Substitutions in a minibinder against the bacterial UPF0102 protein DRQ17_01990

Target sequence: MVHAPYTGGHSDLSPKYRDIGEKTAVDFLLKKGYKILEKNFRFGKLEVDIIALKNDTIVFVEVKRREKSDFGSPEEFVDARKQRRVMKVAKFYMSRNGLFDTHHVRFDVISITGEEILHIEGAYREH

Starting binder sequence: QSKIERVKRVLYEYGMSEELVESFEEVFENNTDGDLIIDIVLDILEVFDVDDEELIEEVIRILSQ

The two are predicted to dock like this:
């Protein structure tokens, strides 16, 4: 018997779809030698999908699921306002954890189109 | 009264969430530079979509004393 799809939230399908894409991105990053520090890190109205570590770099990752593969487009789907807000979250995270003196910050996008995974390292940066 | 306790009281009076208040506390716990503290707490307010000018001014006033 299929249990009712509603499990307690307004967008109860959204967490399920995000979880699948996030798990795929986490597995991908682990295979590339990243350490996962946080998943679904919530800060105010903003959620950062994955915070990861490789070498001396803390990486803030946005995971996007796409139905079509458009070359050069995945990074454009983090609009300028969200980019600025993620950068503020990164500043808070680095400060809270005492990481400014020992680590660099990078902002990545992982785009998942069907079974294809595109990892854009340094998709945006503070200018 | 410490600056953080005064700020917390104001935040609660304006109906700010426990999550926001805890974020402020973490900044105070891990930083001693007053200008850096102000910069980060203003970022917290922005990320939480807080645009109440009177609240923002009161927070700055307390932290600048």
């Amino acid at each position: 018997m299929v249990h009712a799809p509603y499990t307690g939230g307004h967008s109860d399908l959204s967490p399920k779809y995000r979880d699948i894409g996030e798990k795929t991105a986490v597995d991908f990053l682990l295979k590339k030698g990243y350490k996962i520090l946080e998943k679904n890190f919530r800060f105010g109205k903003l959620e950062v999908d994955i915070i990861a570590l490789k070498n001396d770099t803390i990486v803030f990752v946005e995971v996007k699921r796409r139905e079509k593969s458009d070359f050069g487009s995945p990074e454009e789907f983090v609009d300028a306002r969200k980019q600025r807000r993620v950068m503020k979250v990164a500043k808070f995270y680095m400060s809270r954890n005492g990481l400014f003196d020992t680590h660099h910050v990078r902002f990545d996008v992982i785009s998942i189109t069907g079974e294809e995974i595109l990892h854009i390292e340094g998709a945006y940066r503070e200018h | 009264q410490s600056k953080i306790e005064r700020v917390k009281r104001v935040l609660y009076e304006y109906g700010m969430s426990e999550e926001l208040v805890e974020s402020f506390e973490e900044v105070f716990e891990n930083n001693t530079d007053g200008d850096l503290i102000i910069d980060i707490v203003l970022d917290i307010l922005e990320v939480f979509d807080v645009d109440d000018e009177e609240l923002i001014e009161e927070v700055i006033r307390i932290l600048s004393q």

The site on the target comprises a helical stretch bearing R81, R85, K88, V89, K91, F92, S95 and R96, together with strand residue F43 and loop residues G44 and K45. The 65-residue binder meets this largely basic and aromatic surface mainly through its second and third helices. All structures and binding effects here, however reasonable, are computed rather than measured. Substitutions always refer to the binder, and each candidate is built from and compared with the best design so far.

The first candidate is D43E/I44Y, in helix 3. D43 forms salt bridges with target K88 and K91, and I44 contacts target F43 and F92. Evaluation suggests far poorer binding. No reliable binding mode emerges; either the longer acid or the bulky ring may fit badly.

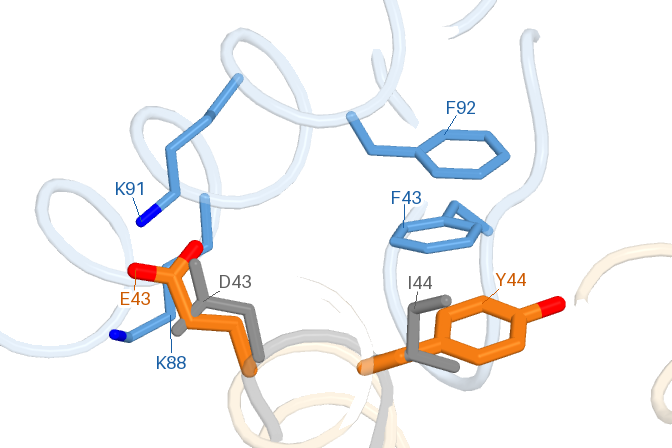
D43E/I44Y on the earlier pose near target F43, K88, K91 and F92, with old side chains gray, new ones orange and target residues blue. Only one of the repeated predictions is pictured each time, with dashes for its possible hydrogen bonds; a bond that most other predictions lack is treated as absent in the text.

I40L/I44T changes I44 together with I40, which lies against target F92. With this pair, the binder is predicted to interact more strongly, and it becomes the best design so far. L40 now contacts target K91, T44 keeps only target F43, and binder E26 gains contact with F92. The helices may settle better around the aromatic rings, though neither substitution can be credited alone.

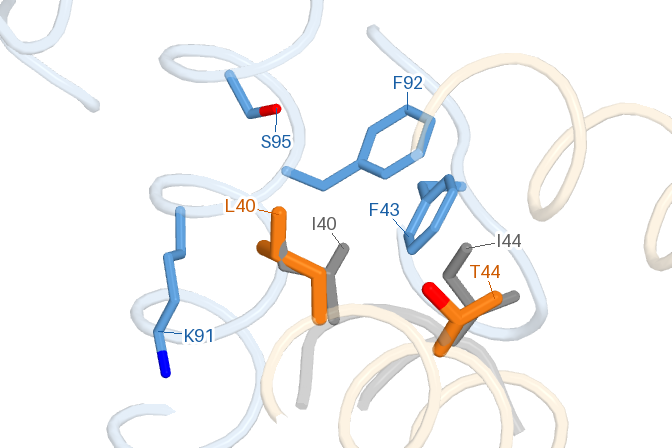
I40L/I44T with target F43, K91, F92 and S95.

D39L/F48Y alters two helix 3 residues: D39, paired with target K91, and F48, resting on target F43 and G44. The variant is expected to bind much less strongly and cannot be placed with confidence. Losing a charge pair or adding a hydroxyl at a close contact could be responsible.

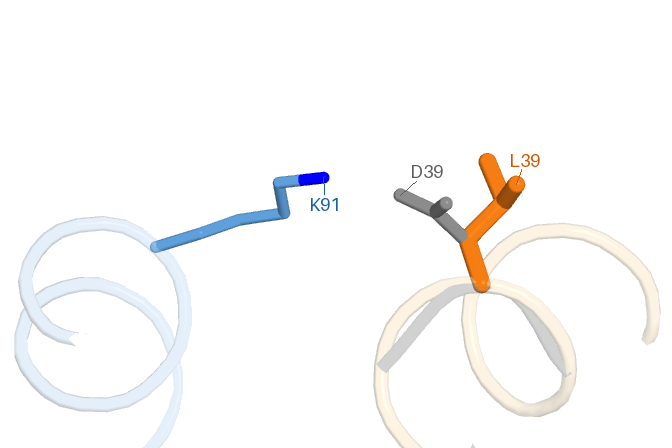
D39L on the earlier pose, beside target K91.

D49E lengthens a loop residue that touches target K45 and forms salt bridges with target R81 and R85. Predicted binding is about the same, and D49 stays. E49 keeps the K45 contact but loses the bridges, which suggests that these particular pairings are dispensable, at least while the negative charge remains.

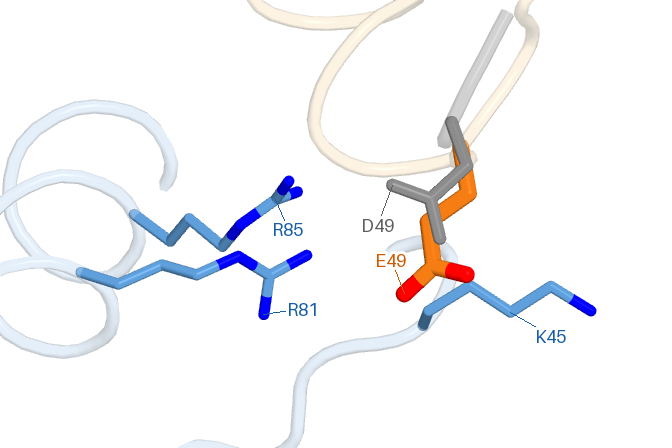
D49E with target K45, R81 and R85.

N31Y/D49S replaces the same aspartate along with loop residue N31, which hydrogen bonds to target S95. The modelled interaction is far weaker, with no dependable pose. The cause may be the bulk at 31, the loss of charge at 49, or both.

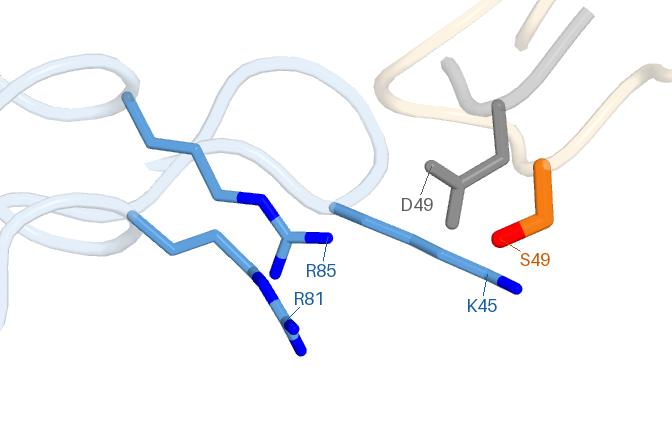
D49S with target K45, R81 and R85.

In S23E/V47Q, helix 2 residue S23 starts against target F43 and F92. V47, in helix 3, contacts target F43, K88 and V89, and its backbone hydrogen bonds to target K45 and R85. Binding is predicted to fall sharply, and no clear arrangement is found. Long polar side chains probably suit these close, largely nonpolar surroundings poorly.

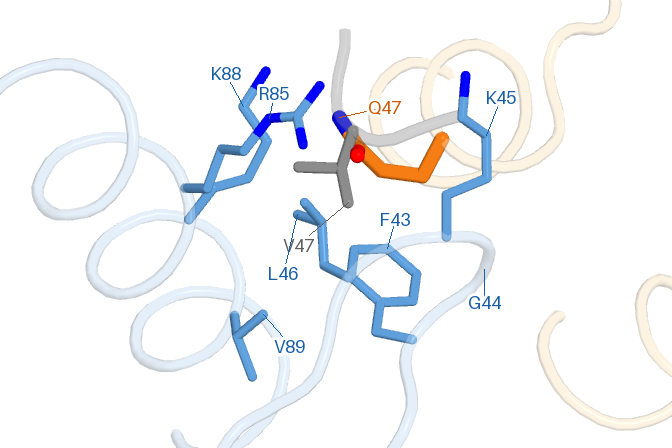
V47Q with target F43, G44, K45, L46, R85, K88 and V89.

E26R/D49Q again varies D49, now with helix 2 residue E26, which touches target F92 and pairs with target R96. Calculation suggests much poorer binding and leaves the pose uncertain. Removing two acids and adding an arginine plausibly works against this basic surface.

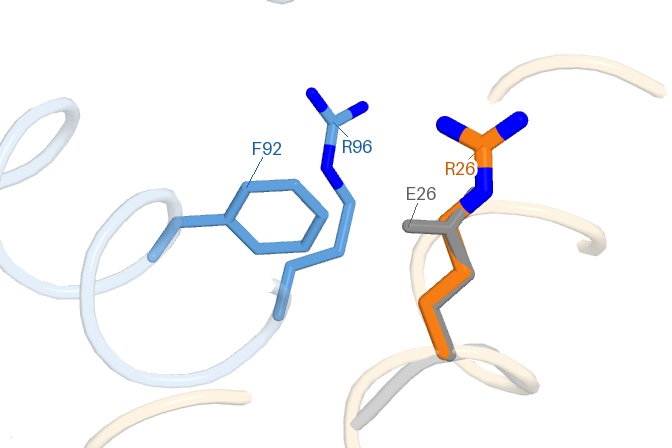
E26R on the earlier pose, near target F92 and R96.

L40H/T44M changes the residues touching target K91 and F43, respectively. The resulting interaction is computed to be far weaker, without a trustworthy pose. A polar ring at 40 or a longer chain at 44 may disturb the fit.

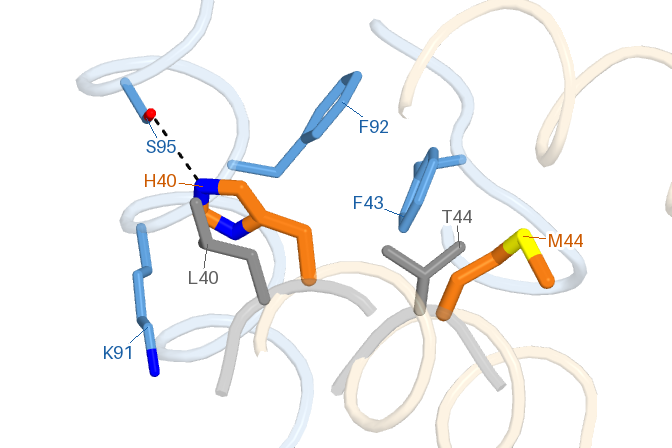
L40H/T44M with target F43, K91, F92 and S95.

L40M/D43L replaces L40, against target K91, and D43, paired with target K88 and K91. This variant is expected to bind much less strongly, and its placement is unresolved. Leucine cannot offset the lysine charges, although methionine may also contribute.

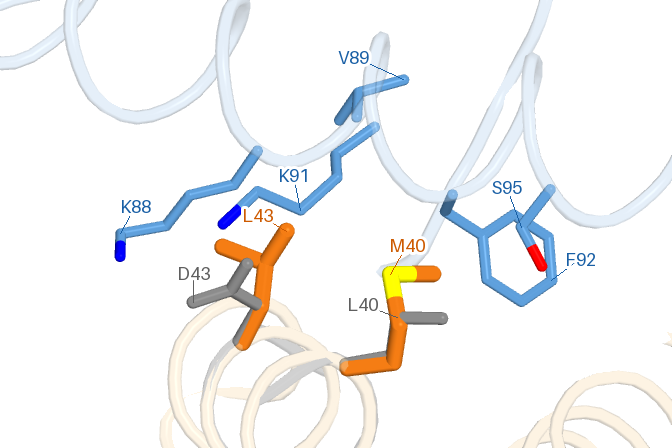
L40M/D43L on the earlier pose, with target K88, V89, K91, F92 and S95.

D39R/T44I reverses the charge facing target K91 and restores isoleucine where T44 touches target F43. The prediction is far poorer binding. I44 regains target F92, while R39 makes no lasting contact with the target. Repulsion from K91 is plausible, but the effect of I44 is not separated.

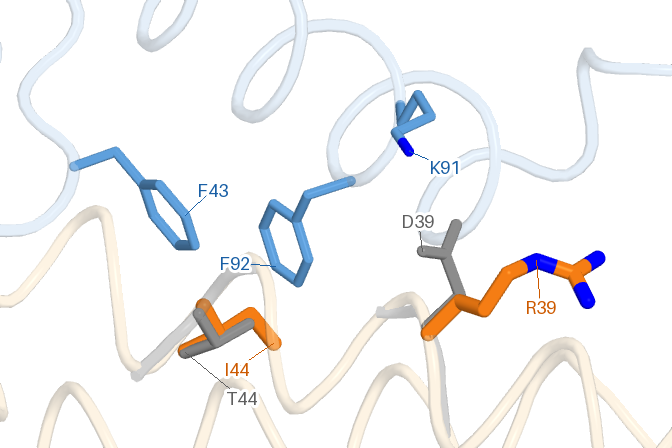
D39R/T44I with target F43, K91 and F92.

D43L/E46D alters two helix 3 acids that both pair with target K88, with D43 also reaching K91. The predicted interaction is much weaker, and no convincing pose results. D43L has now appeared in two poor candidates, consistent with a need for aspartate, though the shorter D46 may also fall short of K88.

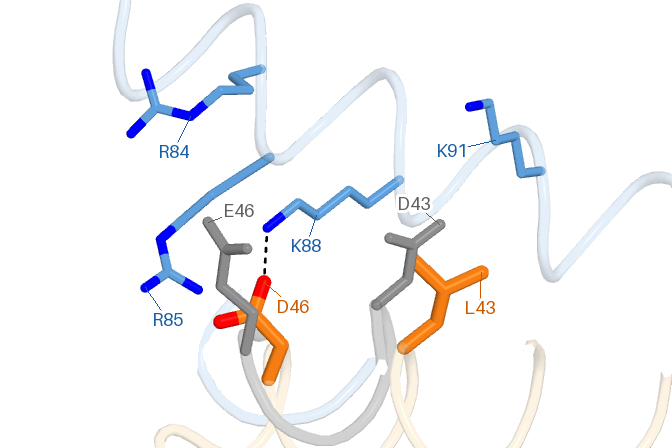
D43L/E46D with target R84, R85, K88 and K91.

L40Y alone puts an aromatic ring in place of the leucine touching target K91. The variant is predicted to bind far less strongly. Y40 contacts target F92, S95 and R96, and the binder shifts. Binder N30 and N31 gain hydrogen bonds to the target backbone, but binder S23, E26 and V27 all lose F92. The ring appears to displace helix 2 from this residue.

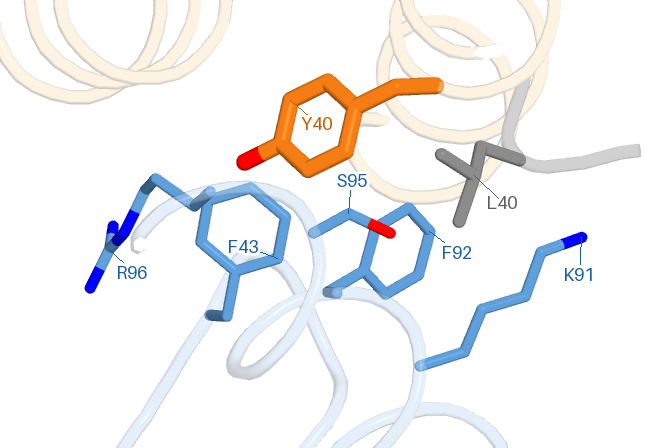
L40Y with target F43, K91, F92, S95 and R96.

L40F places a ring without a hydroxyl at the same K91 contact. Modelling suggests far poorer binding and gives no reliable pose. Together with L40Y, this points to ring size or shape as the difficulty, rather than the hydroxyl.

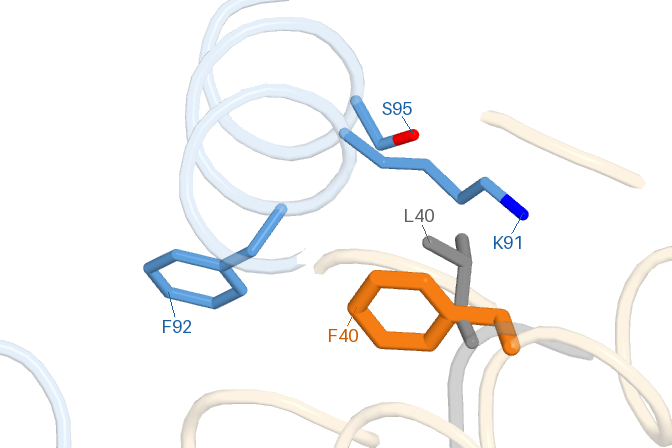
L40F with target K91, F92 and S95.

F48M exchanges the ring lying on target F43 and G44 for a flexible chain. The interaction is computed to be much weaker, with the binder's position uncertain. Hydrophobicity alone seems insufficient here, and the flat phenyl surface probably matters.

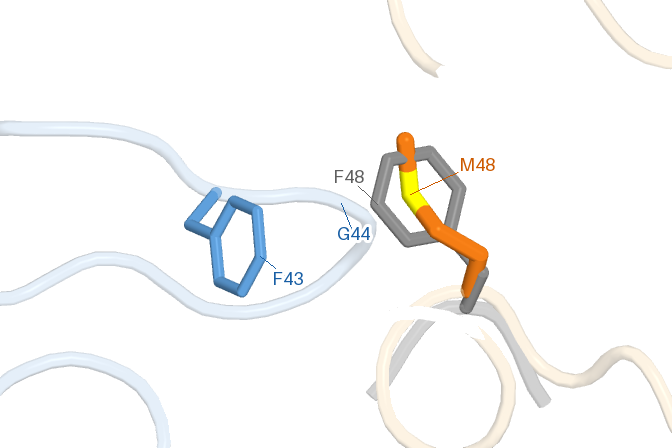
F48M with target F43 and G44.

E26I/G34E changes E26, which contacts target F92 and pairs with R96, and helix 3 residue G34, which has no persistent target contact. The variant is expected to bind more strongly and is carried forward. I26 gives up the salt bridge but touches both F92 and R96, while E34 makes no stable contact. Isoleucine may suit the ring and the arginine's aliphatic stem, and replacing glycine may steady the helix; the effects are not separated.

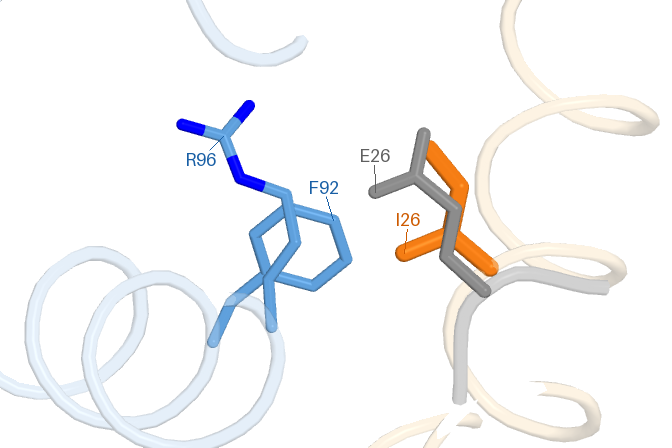
E26I with target F92 and R96.

T44I/F48H replaces two residues that touch target F43, with F48 also covering G44. Evaluation suggests far poorer binding. I44 keeps F43, but H48 retains only G44. Binder S23 also loses F43, and binder E46 and V47 lose backbone hydrogen bonds involving target R85, although D49 gains a bridge to target K45. The smaller, polar histidine may loosen this end of the interface, but I44 could share responsibility.

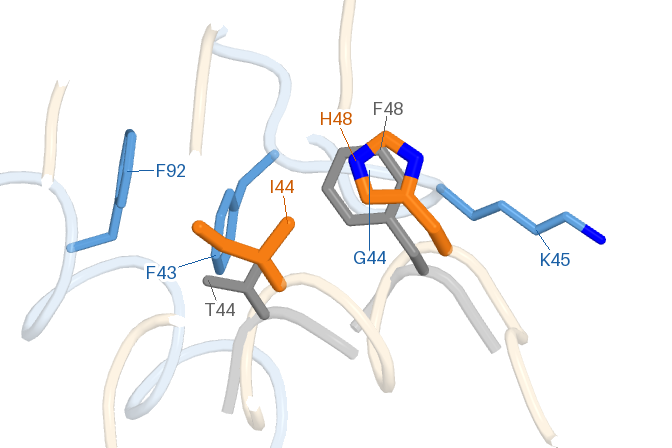
T44I/F48H with target F43, G44, K45 and F92.

E19S/D49N neutralizes helix 2 residue E19, now paired with target R42, and D49, paired with target R81 and R85. The modelled interaction is far weaker. S19 loses steady contact, N49 touches K45 and hydrogen bonds to R85, and binder S23 loses target F43. Reduced electrostatic attraction is a likely cause.

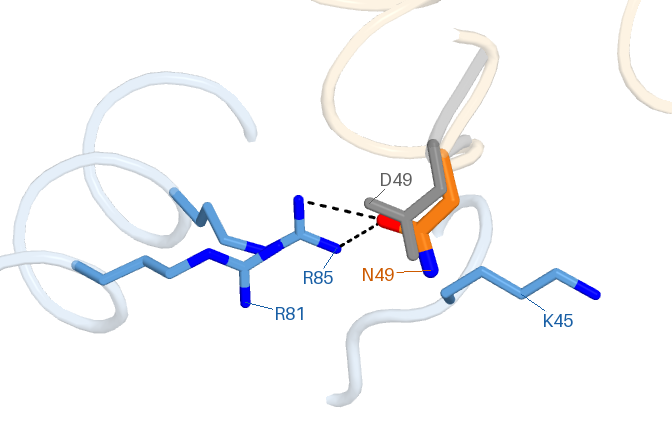
D49N with target K45, R81 and R85.

E22R reverses the charge of a helix 2 residue that has no persistent target contact. The variant is predicted to bind more strongly and is retained. R22 makes no stable target contact either, so the contacts do not explain the gain.

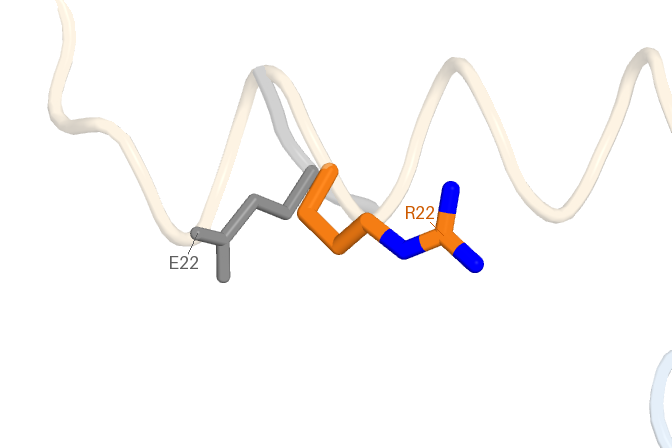
E22R, with no target residue close enough to be drawn.

The best design overall carries E22R/E26I/G34E/I40L/I44T. It is predicted to bind far better than the starting design, with a confidently modelled interface.

Final binder sequence: QSKIERVKRVLYEYGMSEELVRSFEIVFENNTDEDLIIDLVLDTLEVFDVDDEELIEEVIRILSQ

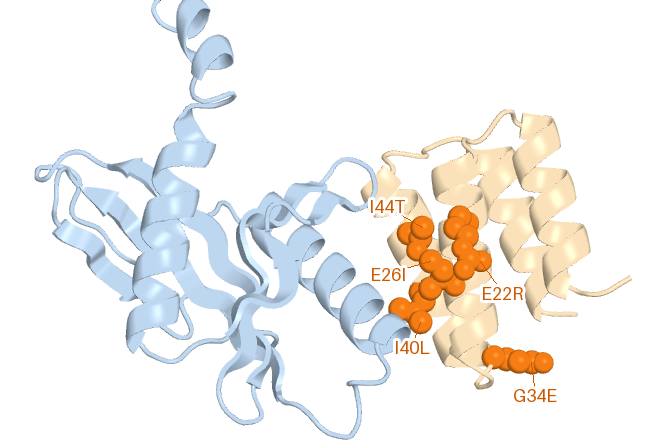
The final complex, with the target pale blue, the binder pale orange and the side chains that differ from the start as orange spheres.

The predictions favor a close fit around target F43 and F92, bordered by acids. On the binder, F48, V47 and T44 cover F43; I26 and V27 cover F92; and the small S23 touches both. Position 40 favors leucine against target K91, and N31 supplies a hydrogen bond to target S95. Binder D43, E46 and D49 meet target R81, R84, R85, K88 and K91, with glutamate also tolerated at 49. Arginine is favored at binder position 22 for reasons that remain unclear.

The clearest changes to avoid are aromatic rings at binder position 40 and methionine in place of F48. Evidence from paired substitutions also argues, less directly, against other replacements of F48, large side chains at 44, long polar ones at 23 and 47, arginine at 26, and removal of the negative charge at 19, 39, 43 or 49.